The target is the beta subunit of an aromatic-ring-hydroxylating dioxygenase from Pseudomonadota.

Target sequence: MPDPIATSITTDLLHAECRCLDDRDWGAWLELYTPDAVYWVPSWRDEYAQTSDPDTEISQIHHDSRRGLEERVMRLQSGKSVTAMPLPRTTHFVSNIEASFESADAITARANWMVLVYNPRTEKQHSNFGRYELGLLKSGSGWRFARKTIRLQNDRVPALIDFYTL

Starting minibinder sequence: MRIYEAEGYSEVKVQLYKNYFLVAVKKKGSSSYWTIRADDVDENISEEELEELVKKLIRENDLSKDKNLKLRRIR

Here is the predicted structure of the unmutated complex.
């Protein structure tokens, strides 16, 4: 059963994430995650099922700590990829957020999400959408993501997808 | 799942699914995988064709500057 306080906490964190991603505030975005956060984007195995074991099946993205997200940000900021092509423009939306406390310092949650993505060089638009499955921990100065699973409902994606379009 | 050896990489893995495949690469010294998706690939693709496609994908996505990238399947 959803808890109003846990839901409010989760909503605030998700709104902060959407703002950081859409504003390209990568440092602030990383601080929304705990150092040991698990970030997982499963693949679709076929038209029926997503992959379920990141150890034996290849995911779109899987990191077992924030270090992997830090590496993605560093690659993005390396200058070569960024200076060769403008980043796509994004607007993230989240809704249908439901959360409950697992303990005083731990929340489990789910939400619907969608991002509209516009590539200014090709002038093409696409969307990614689906479900977030979340674990939050009370850590440091507030609540952070300790686990984020991003289940894409659109199984045809660009050859490379990355955190700023998810 | 197929596993390849390539200079500069600690892991190169390829997973064929019915309508597409994924290439997961981990550069030496990196703590994370980078995954490239290729759509509309026949699951019965020959090993030679798959290797050339994988090399192409790695080059096209700026994951290697080595124009002579060599892959050797080890599993």
């Amino acid at each position: 059963m959803p808890d109003p306080i846990a839901t409010s906490i989760t909503t605030d964190l998700l709104h902060a994430e959407c703002r950081c991603l859409d504003d390209r505030d990568w440092g602030a975005w990383l601080e929304l995650y705990t150092p040991d956060a698990v970030y997982w984007v499963p693949s679709w195995r076929d038209e029926y099922a997503q992959t379920s074991d990141p150890d034996t099946e290849i995911s779109q993205i899987h990191h077992d700590s924030r270090r992997g997200l830090e590496e993605r940000v560093m690659r993005l900021q390396s200058g070569k990829s960024v200076t060769a092509m403008p980043l796509p423009r994004t607007t993230h939306f989240v809704s249908n957020i439901e959360a409950s406390f697992e303990s005083a310092d731990a929340i489990t949650a789910r939400a619907n999400w969608m991002v509209l993505v516009y590539n200014p060089r090709t002038e093409k638009q696409h969307s990614n959408f689906g479900r977030y499955e979340l674990g939050l921990l009370k850590s440091g100065s507030g609540w952070r993501f300790a686990r984020k699973t991003i289940r894409l409902q659109n199984d045809r994606v660009p050859a490379l997808i990355d955190f700023y379009t998810l | 799942m197929r596993i390849y050896e390539a200079e500069g990489y600690s892991e190169v893995k390829v997973q064929l699914y019915k309508n597409y495949f994924l290439v997961a690469v981990k550069k030496k010294g990196s703590s994370s995988y980078w995954t490239i998706r290729a759509d509309d690939v026949d699951e019965n693709i020959s090993e030679e064709e798959l290797e050339e496609l994988v090399k192409k994908l790695i080059r096209e996505n700026d994951l290697s500057k080595d124009k002579n990238l060599k892959l050797r399947r080890i599993r």

All structures and binding effects here are computed, and only experiments could confirm them.

Would a candidate carrying K13Y and N61I bind less well than the starting design?

Prediction: Yes, less well. The binder's K13, on strand 2, only grazes target I58, while N61, in the helix, rests against target L160. With both replaced, no reliable bound arrangement emerges, so contacts cannot show which substitution is responsible. The starting design remains the running best.

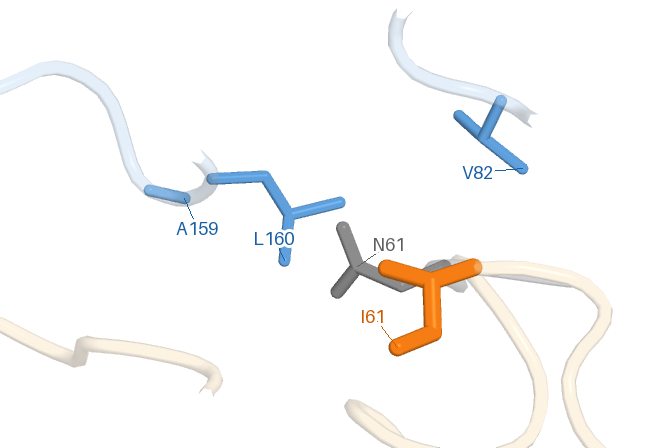
N61I near target V82, A159 and L160, with the old side chain in gray, the new in orange and target residues in blue. In every panel, a dashed line is a polar contact in that particular model; only those that persist from model to model count as bonds in the text.

Do S32A and R37S together strengthen binding?

Prediction: Yes, they strengthen it. In the binder's loop, A32 replaces serine's hydrogen bond to target E71 with a backbone bond and close packing. On strand 4, R37 lay against target V157 and A159 and bonded to the D155 backbone. S37 instead hydrogen-bonds to target Q60, keeping the backbone pairing with A159.

Binder Y33, W34 and I36 gain contacts, although Y17 loses a hydrogen bond and D40 its salt bridge. Smaller side chains may let this stretch settle closer, but neither substitution can be credited alone. Both enter the running best.

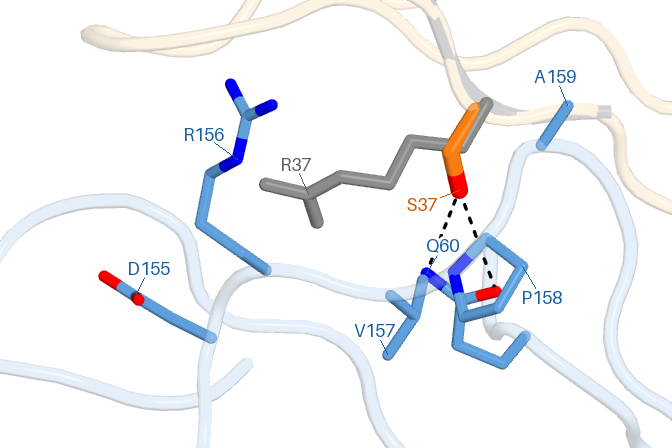
R37S beside target Q60 and the stretch from D155 to A159.

Suppose D62G were present. Would the design become a poorer binder?

Prediction: No, about as good as before. The binder's loop residue D62 bonds to target R75 through its backbone. Glycine loses that bond and merely brushes target V82, suggesting that the aspartate contributes little. The substitution is not kept.

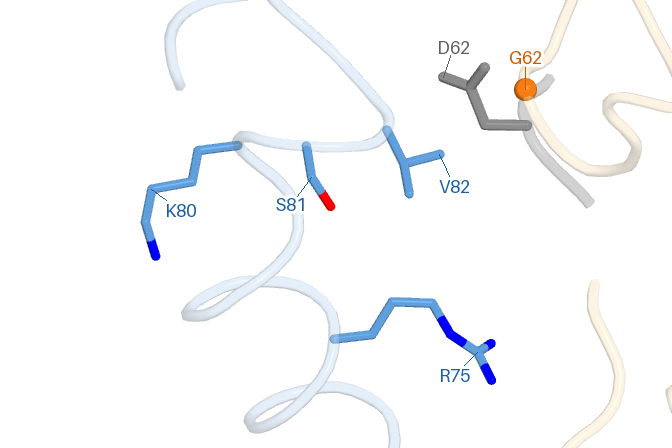
D62G with target R75, K80, S81 and V82.

How does the pairing of Q15R and A24N look for binding?

Prediction: Very poor; binding deteriorates sharply. Binder Q15 and A24, on strands 2 and 3, both lie against target I58. The candidate has no dependable docked structure. A charge and a larger polar group may be ill suited to enclosing isoleucine, though their effects cannot be separated. Both are dropped.

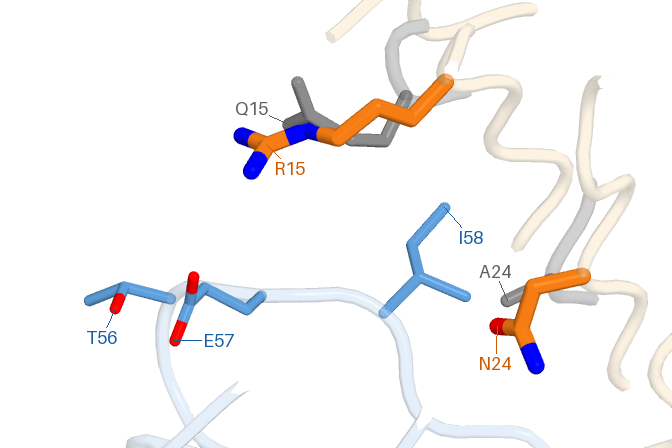
Q15R and A24N near target T56, E57 and I58.

In short, what is the expected effect of S31L?

Prediction: It should diminish binding. The binder's loop residue S31 touches target R67 and bonds to target E71 through both backbone and side chain. Leucine preserves all but the side-chain bond, and binder W34 loses touch with target L160. This charged patch probably suits a polar residue better, and serine stays.

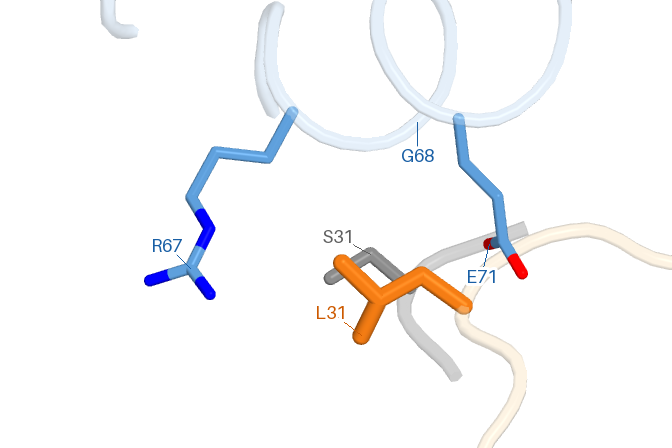
S31L beside target R67, G68 and E71.

How would you characterise the binding outcome of W34Q?

Prediction: Severely impaired binding. On binder strand 4, W34 spans target R72, R75, L160 and D162, whereas glutamine reaches only R75. Binder Y33, I36 and S37 also lose contacts. A broad aromatic ring can lie against both arginine and leucine, which likely makes it an anchor here. Tryptophan is retained.

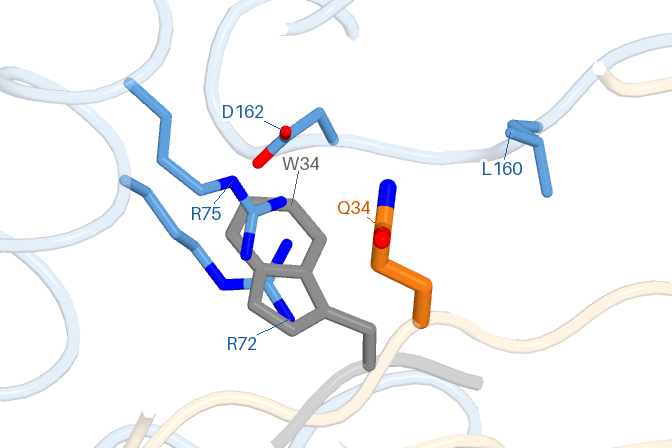
W34Q among target R72, R75, L160 and D162.

Would the N19Y and S37V candidate bind less well than the running best?

Prediction: No, about as well. The binder's loop residue N19 has no lasting partner, while tyrosine reaches target D46, E47 and D155, hydrogen-bonding to E47. V37 exchanges the bond to target Q60 for packing on V157 and A159, with its backbone pairing intact. The added contacts bring no net benefit, and neither substitution is kept.

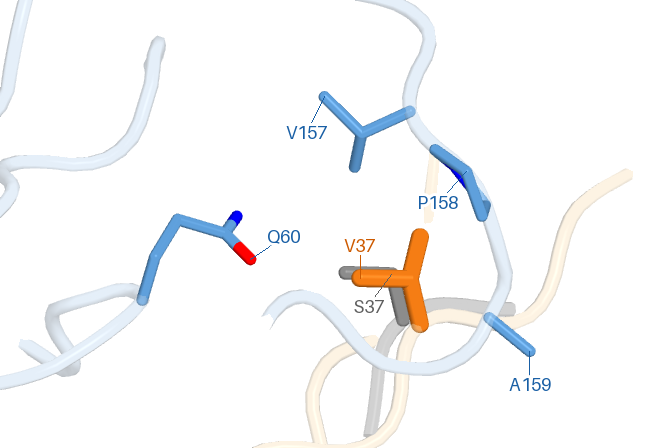
S37V with target Q60, V157, P158 and A159.

Does Y33S strengthen binding?

Prediction: Yes, it does. The binder's loop residue Y33 leans on target H62 and bonds to its backbone. Serine gives this up, keeping only its own backbone bond to target R72. Binder Y20 gains contact with target R156, but W34 loses L160 and S37 loses Q60. These contacts do not explain the improvement; perhaps the ring is awkward to accommodate. Y33S joins the running best.

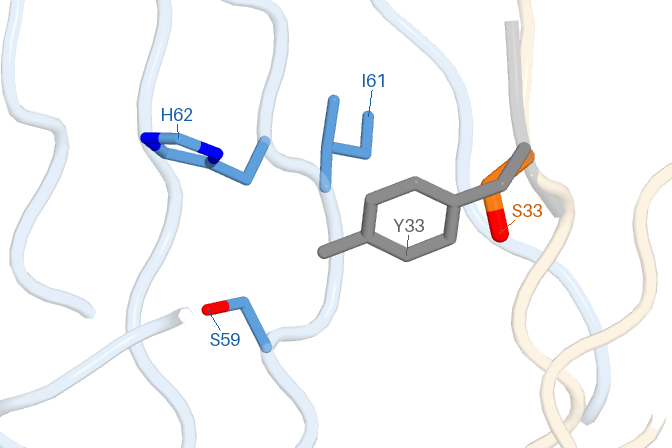
Y33S near target S59, I61 and H62.

Suppose L22Y and A38V were present. Would this be a poorer binder?

Prediction: Yes, a much poorer one. On binder strand 3, Y22 meets target I58 as leucine did, while V38 on strand 4 loses alanine's faint touch with target R156. Binder Y17 and K18 leave target R45, and Y17 and N19 form bonds to target D155 and R156. Added bulk may displace this edge of the sheet, though either substitution could be the cause. Neither is adopted.

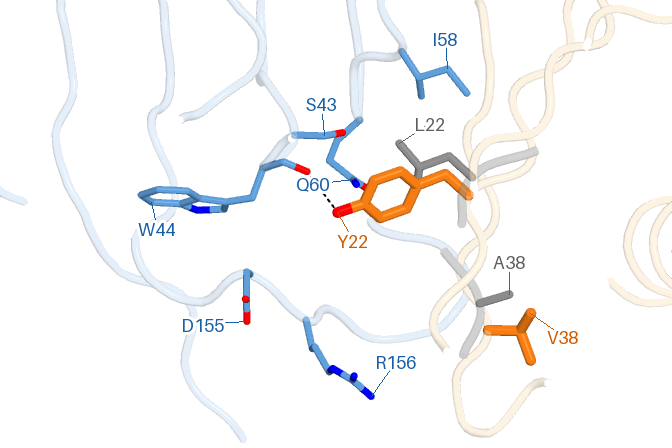
L22Y and A38V with target S43, W44, I58, Q60, D155 and R156.

How does D39W look for binding?

Prediction: Promising; binding improves. D39, on binder strand 4, forms a salt bridge with target R156, and tryptophan replaces it with packing against D155 and R156. Binder W34 regains target L160 and T35 settles against target I58 and S59, although M1 and K18 lose contacts. Covering this surface with a ring may be worth more than an exposed charge pair that competes with water. D39W is carried forward.

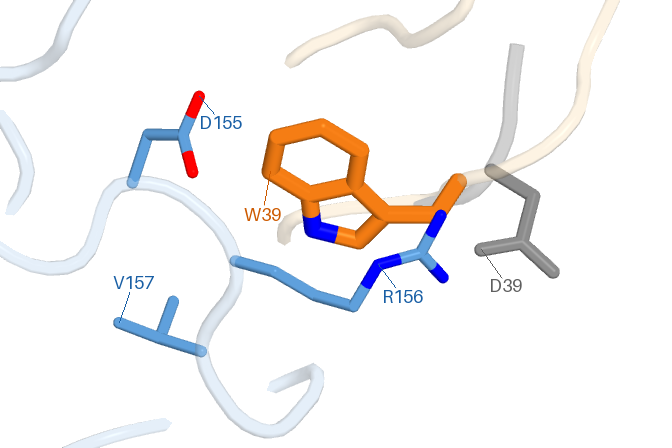
D39W beside target D155, R156 and V157.

Briefly, what effect is expected from T35L?

Prediction: It should greatly diminish binding. T35, on binder strand 4, nestles against target I58, S59 and Q60 and hydrogen-bonds to the backbone of the latter two. With leucine, the complex cannot be modelled with confidence. Leucine is larger and lacks a hydroxyl, so it plausibly disrupts both the fit and the bonding. Threonine stays.

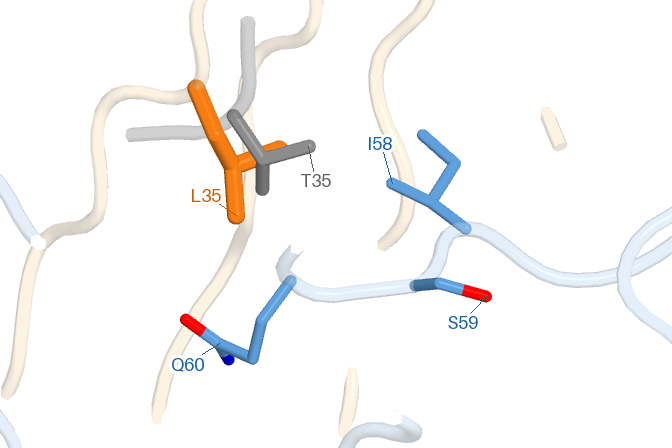
T35L with target I58, S59 and Q60.

What binding outcome follows from Y20R with L63F?

Prediction: Impaired binding. On binder strand 3, R20 keeps tyrosine's bond to the target W44 backbone, packs against that residue and adds a bond to the target D155 backbone. In the binder's loop, F63 rests on target R75, which leucine hardly reaches. These richer contacts leave the decline unexplained, and both substitutions are discarded.

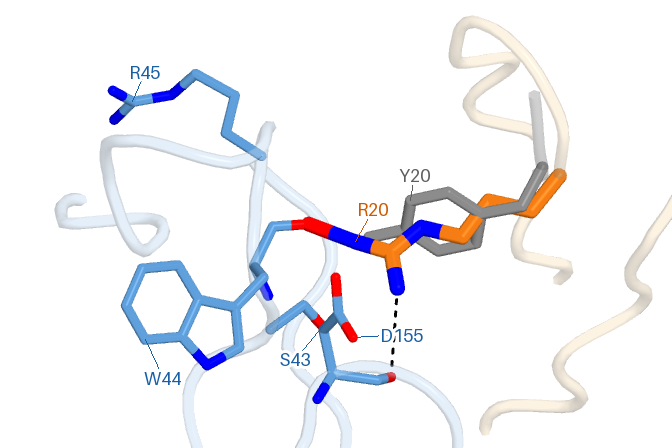
Y20R near target S43, W44, R45 and D155.

Would W34Q, now alongside S33 and W39, bind less well than the running best?

Prediction: Yes, less well. Glutamine again keeps only target R75, giving up R72, L160 and D162. Binder N61 and D62 also lose their backbone bonds to R75, and S31 leaves target R67. The tryptophan appears to support neighbouring contacts as well as its own, and it remains.

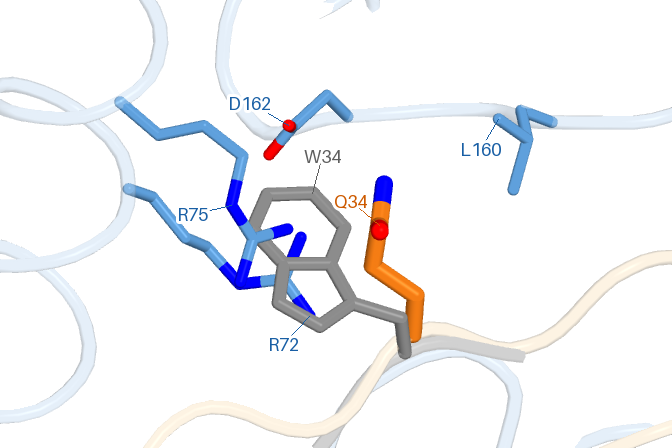
W34Q in the updated binder, with target R72, R75, L160 and D162.

Do A32L and D62W strengthen binding?

Prediction: No, binding gets weaker. Binder L32 packs against target E71 and R72 but loses alanine's backbone bond to E71. W62 touches target T83 in place of R75 and V82. Binder S31 and N61 lose backbone bonds too. One or both bulky residues may push these loops out of position, and neither is kept.

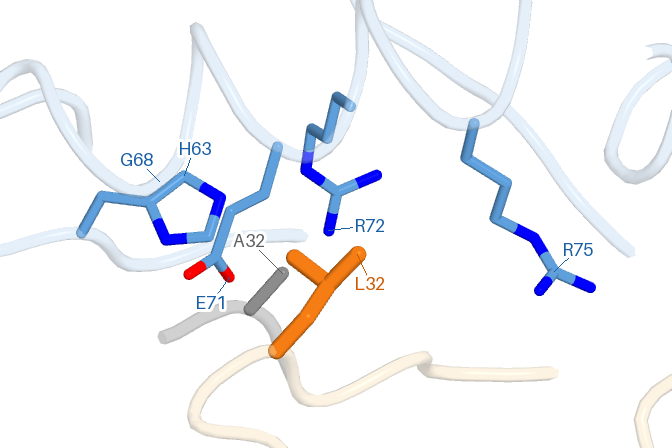
A32L among target H63, G68, E71, R72 and R75.

Suppose W34Y and L63F were present. Would binding suffer?

Prediction: No, it stays about as good. Binder Y34 still covers target R72, R75 and L160, missing only D162, while F63 lies against R75 and L160. Given the losses with glutamine, an aromatic ring seems to be what position 34 needs, although F63 may be compensating for the smaller ring. The running best is unchanged.

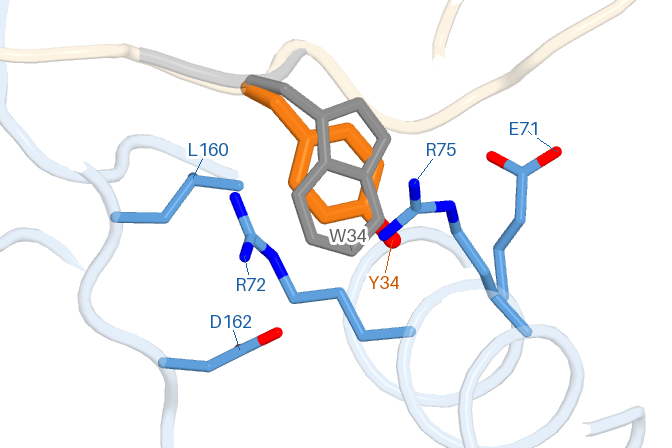
W34Y with target E71, R72, R75, L160 and D162.

How does N61F look for binding?

Prediction: Unremarkable, with binding essentially unchanged. In the binder's helix, phenylalanine keeps asparagine's backbone bond to target R75 and its contact with L160, adding V82 and A159. Binder D62 meanwhile loses V82, so the ring may partly be taking over a neighbour's role. N61 stays.

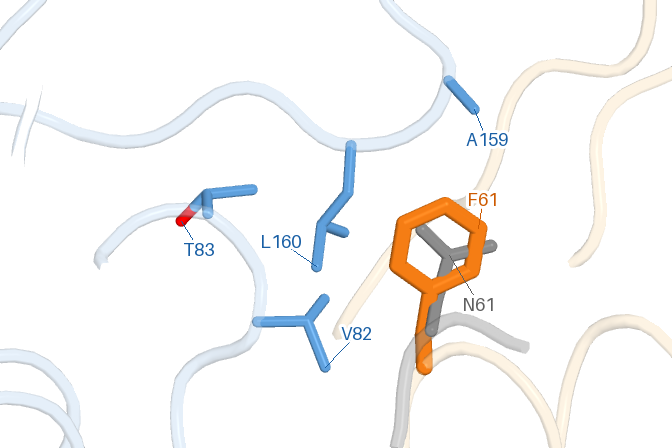
N61F near target V82, T83, A159 and L160.

What should S31N do to binding?

Prediction: It should have little effect. In the present binder, S31 touches target R67 and bonds to E71 through its backbone alone, and asparagine does likewise. Set beside the leucine result, this suggests that a compact polar residue suffices. Serine is retained.

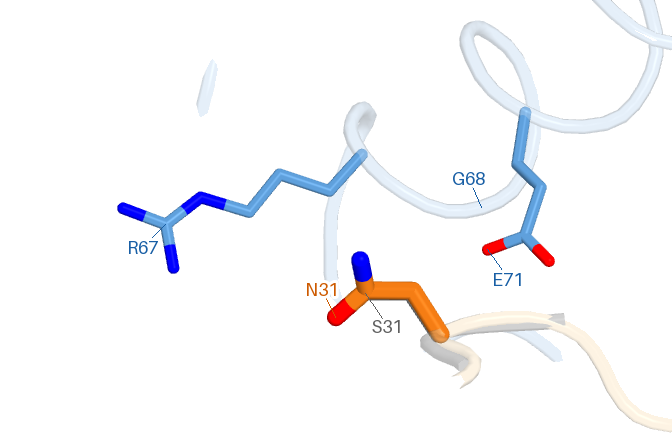
S31N beside target R67, G68 and E71.

How would you describe the outcome of D62G in the current running best?

Prediction: Practically unchanged binding. Binder G62 loses contact with target V82 but this time keeps the backbone bond to R75. The aspartate side chain again appears dispensable, yet removing it offers no advantage, so it stays.

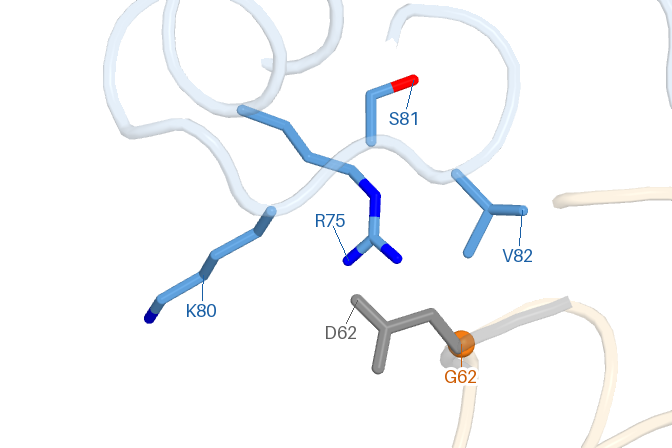
D62G in the updated binder, with target R75, K80, S81 and V82.

The best design overall carries S32A, Y33S, R37S and D39W. It is predicted to bind far better than the starting design, with a confidently modelled interface.

Final sequence: MRIYEAEGYSEVKVQLYKNYFLVAVKKKGSSASWTISAWDVDENISEEELEELVKKLIRENDLSKDKNLKLRRIR

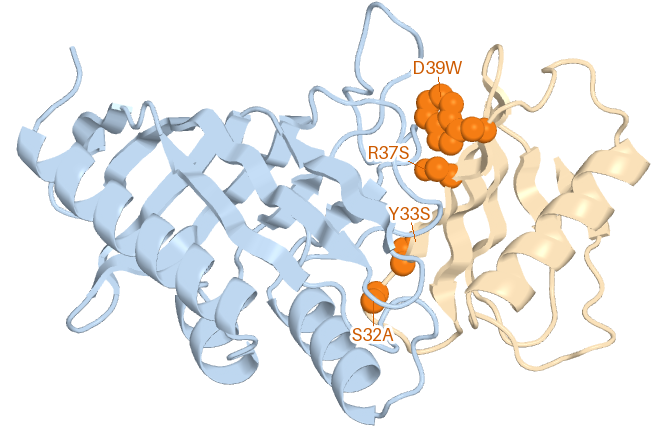
The whole final complex, with the target in pale blue, the binder in pale orange and side chains that differ from the start as orange spheres.

The predictions favor an interface built around binder strand 4. Position 34 needs a broad aromatic ring against target R72, R75 and L160. Position 35 suits threonine, which fits against target I58 to Q60 and bonds to the backbone there. Position 37 pairs with target A159 through its backbone, and position 39 does better with tryptophan than aspartate over target D155 and R156.

Around this strand, the models favor small residues at binder positions 31 to 33, polar at 31, with backbone bonds to target E71 and R72. They also support keeping Q15, L22 and A24 around target I58, although these were only changed in paired substitutions. Binder positions 61 and 62 are more forgiving, accepting phenylalanine and glycine respectively without gain.

The predictions argue against glutamine at 34, leucine at 31 or 35 and, more tentatively, added bulk or charge around target I58. Extra contacts alone are no reason to expect stronger binding.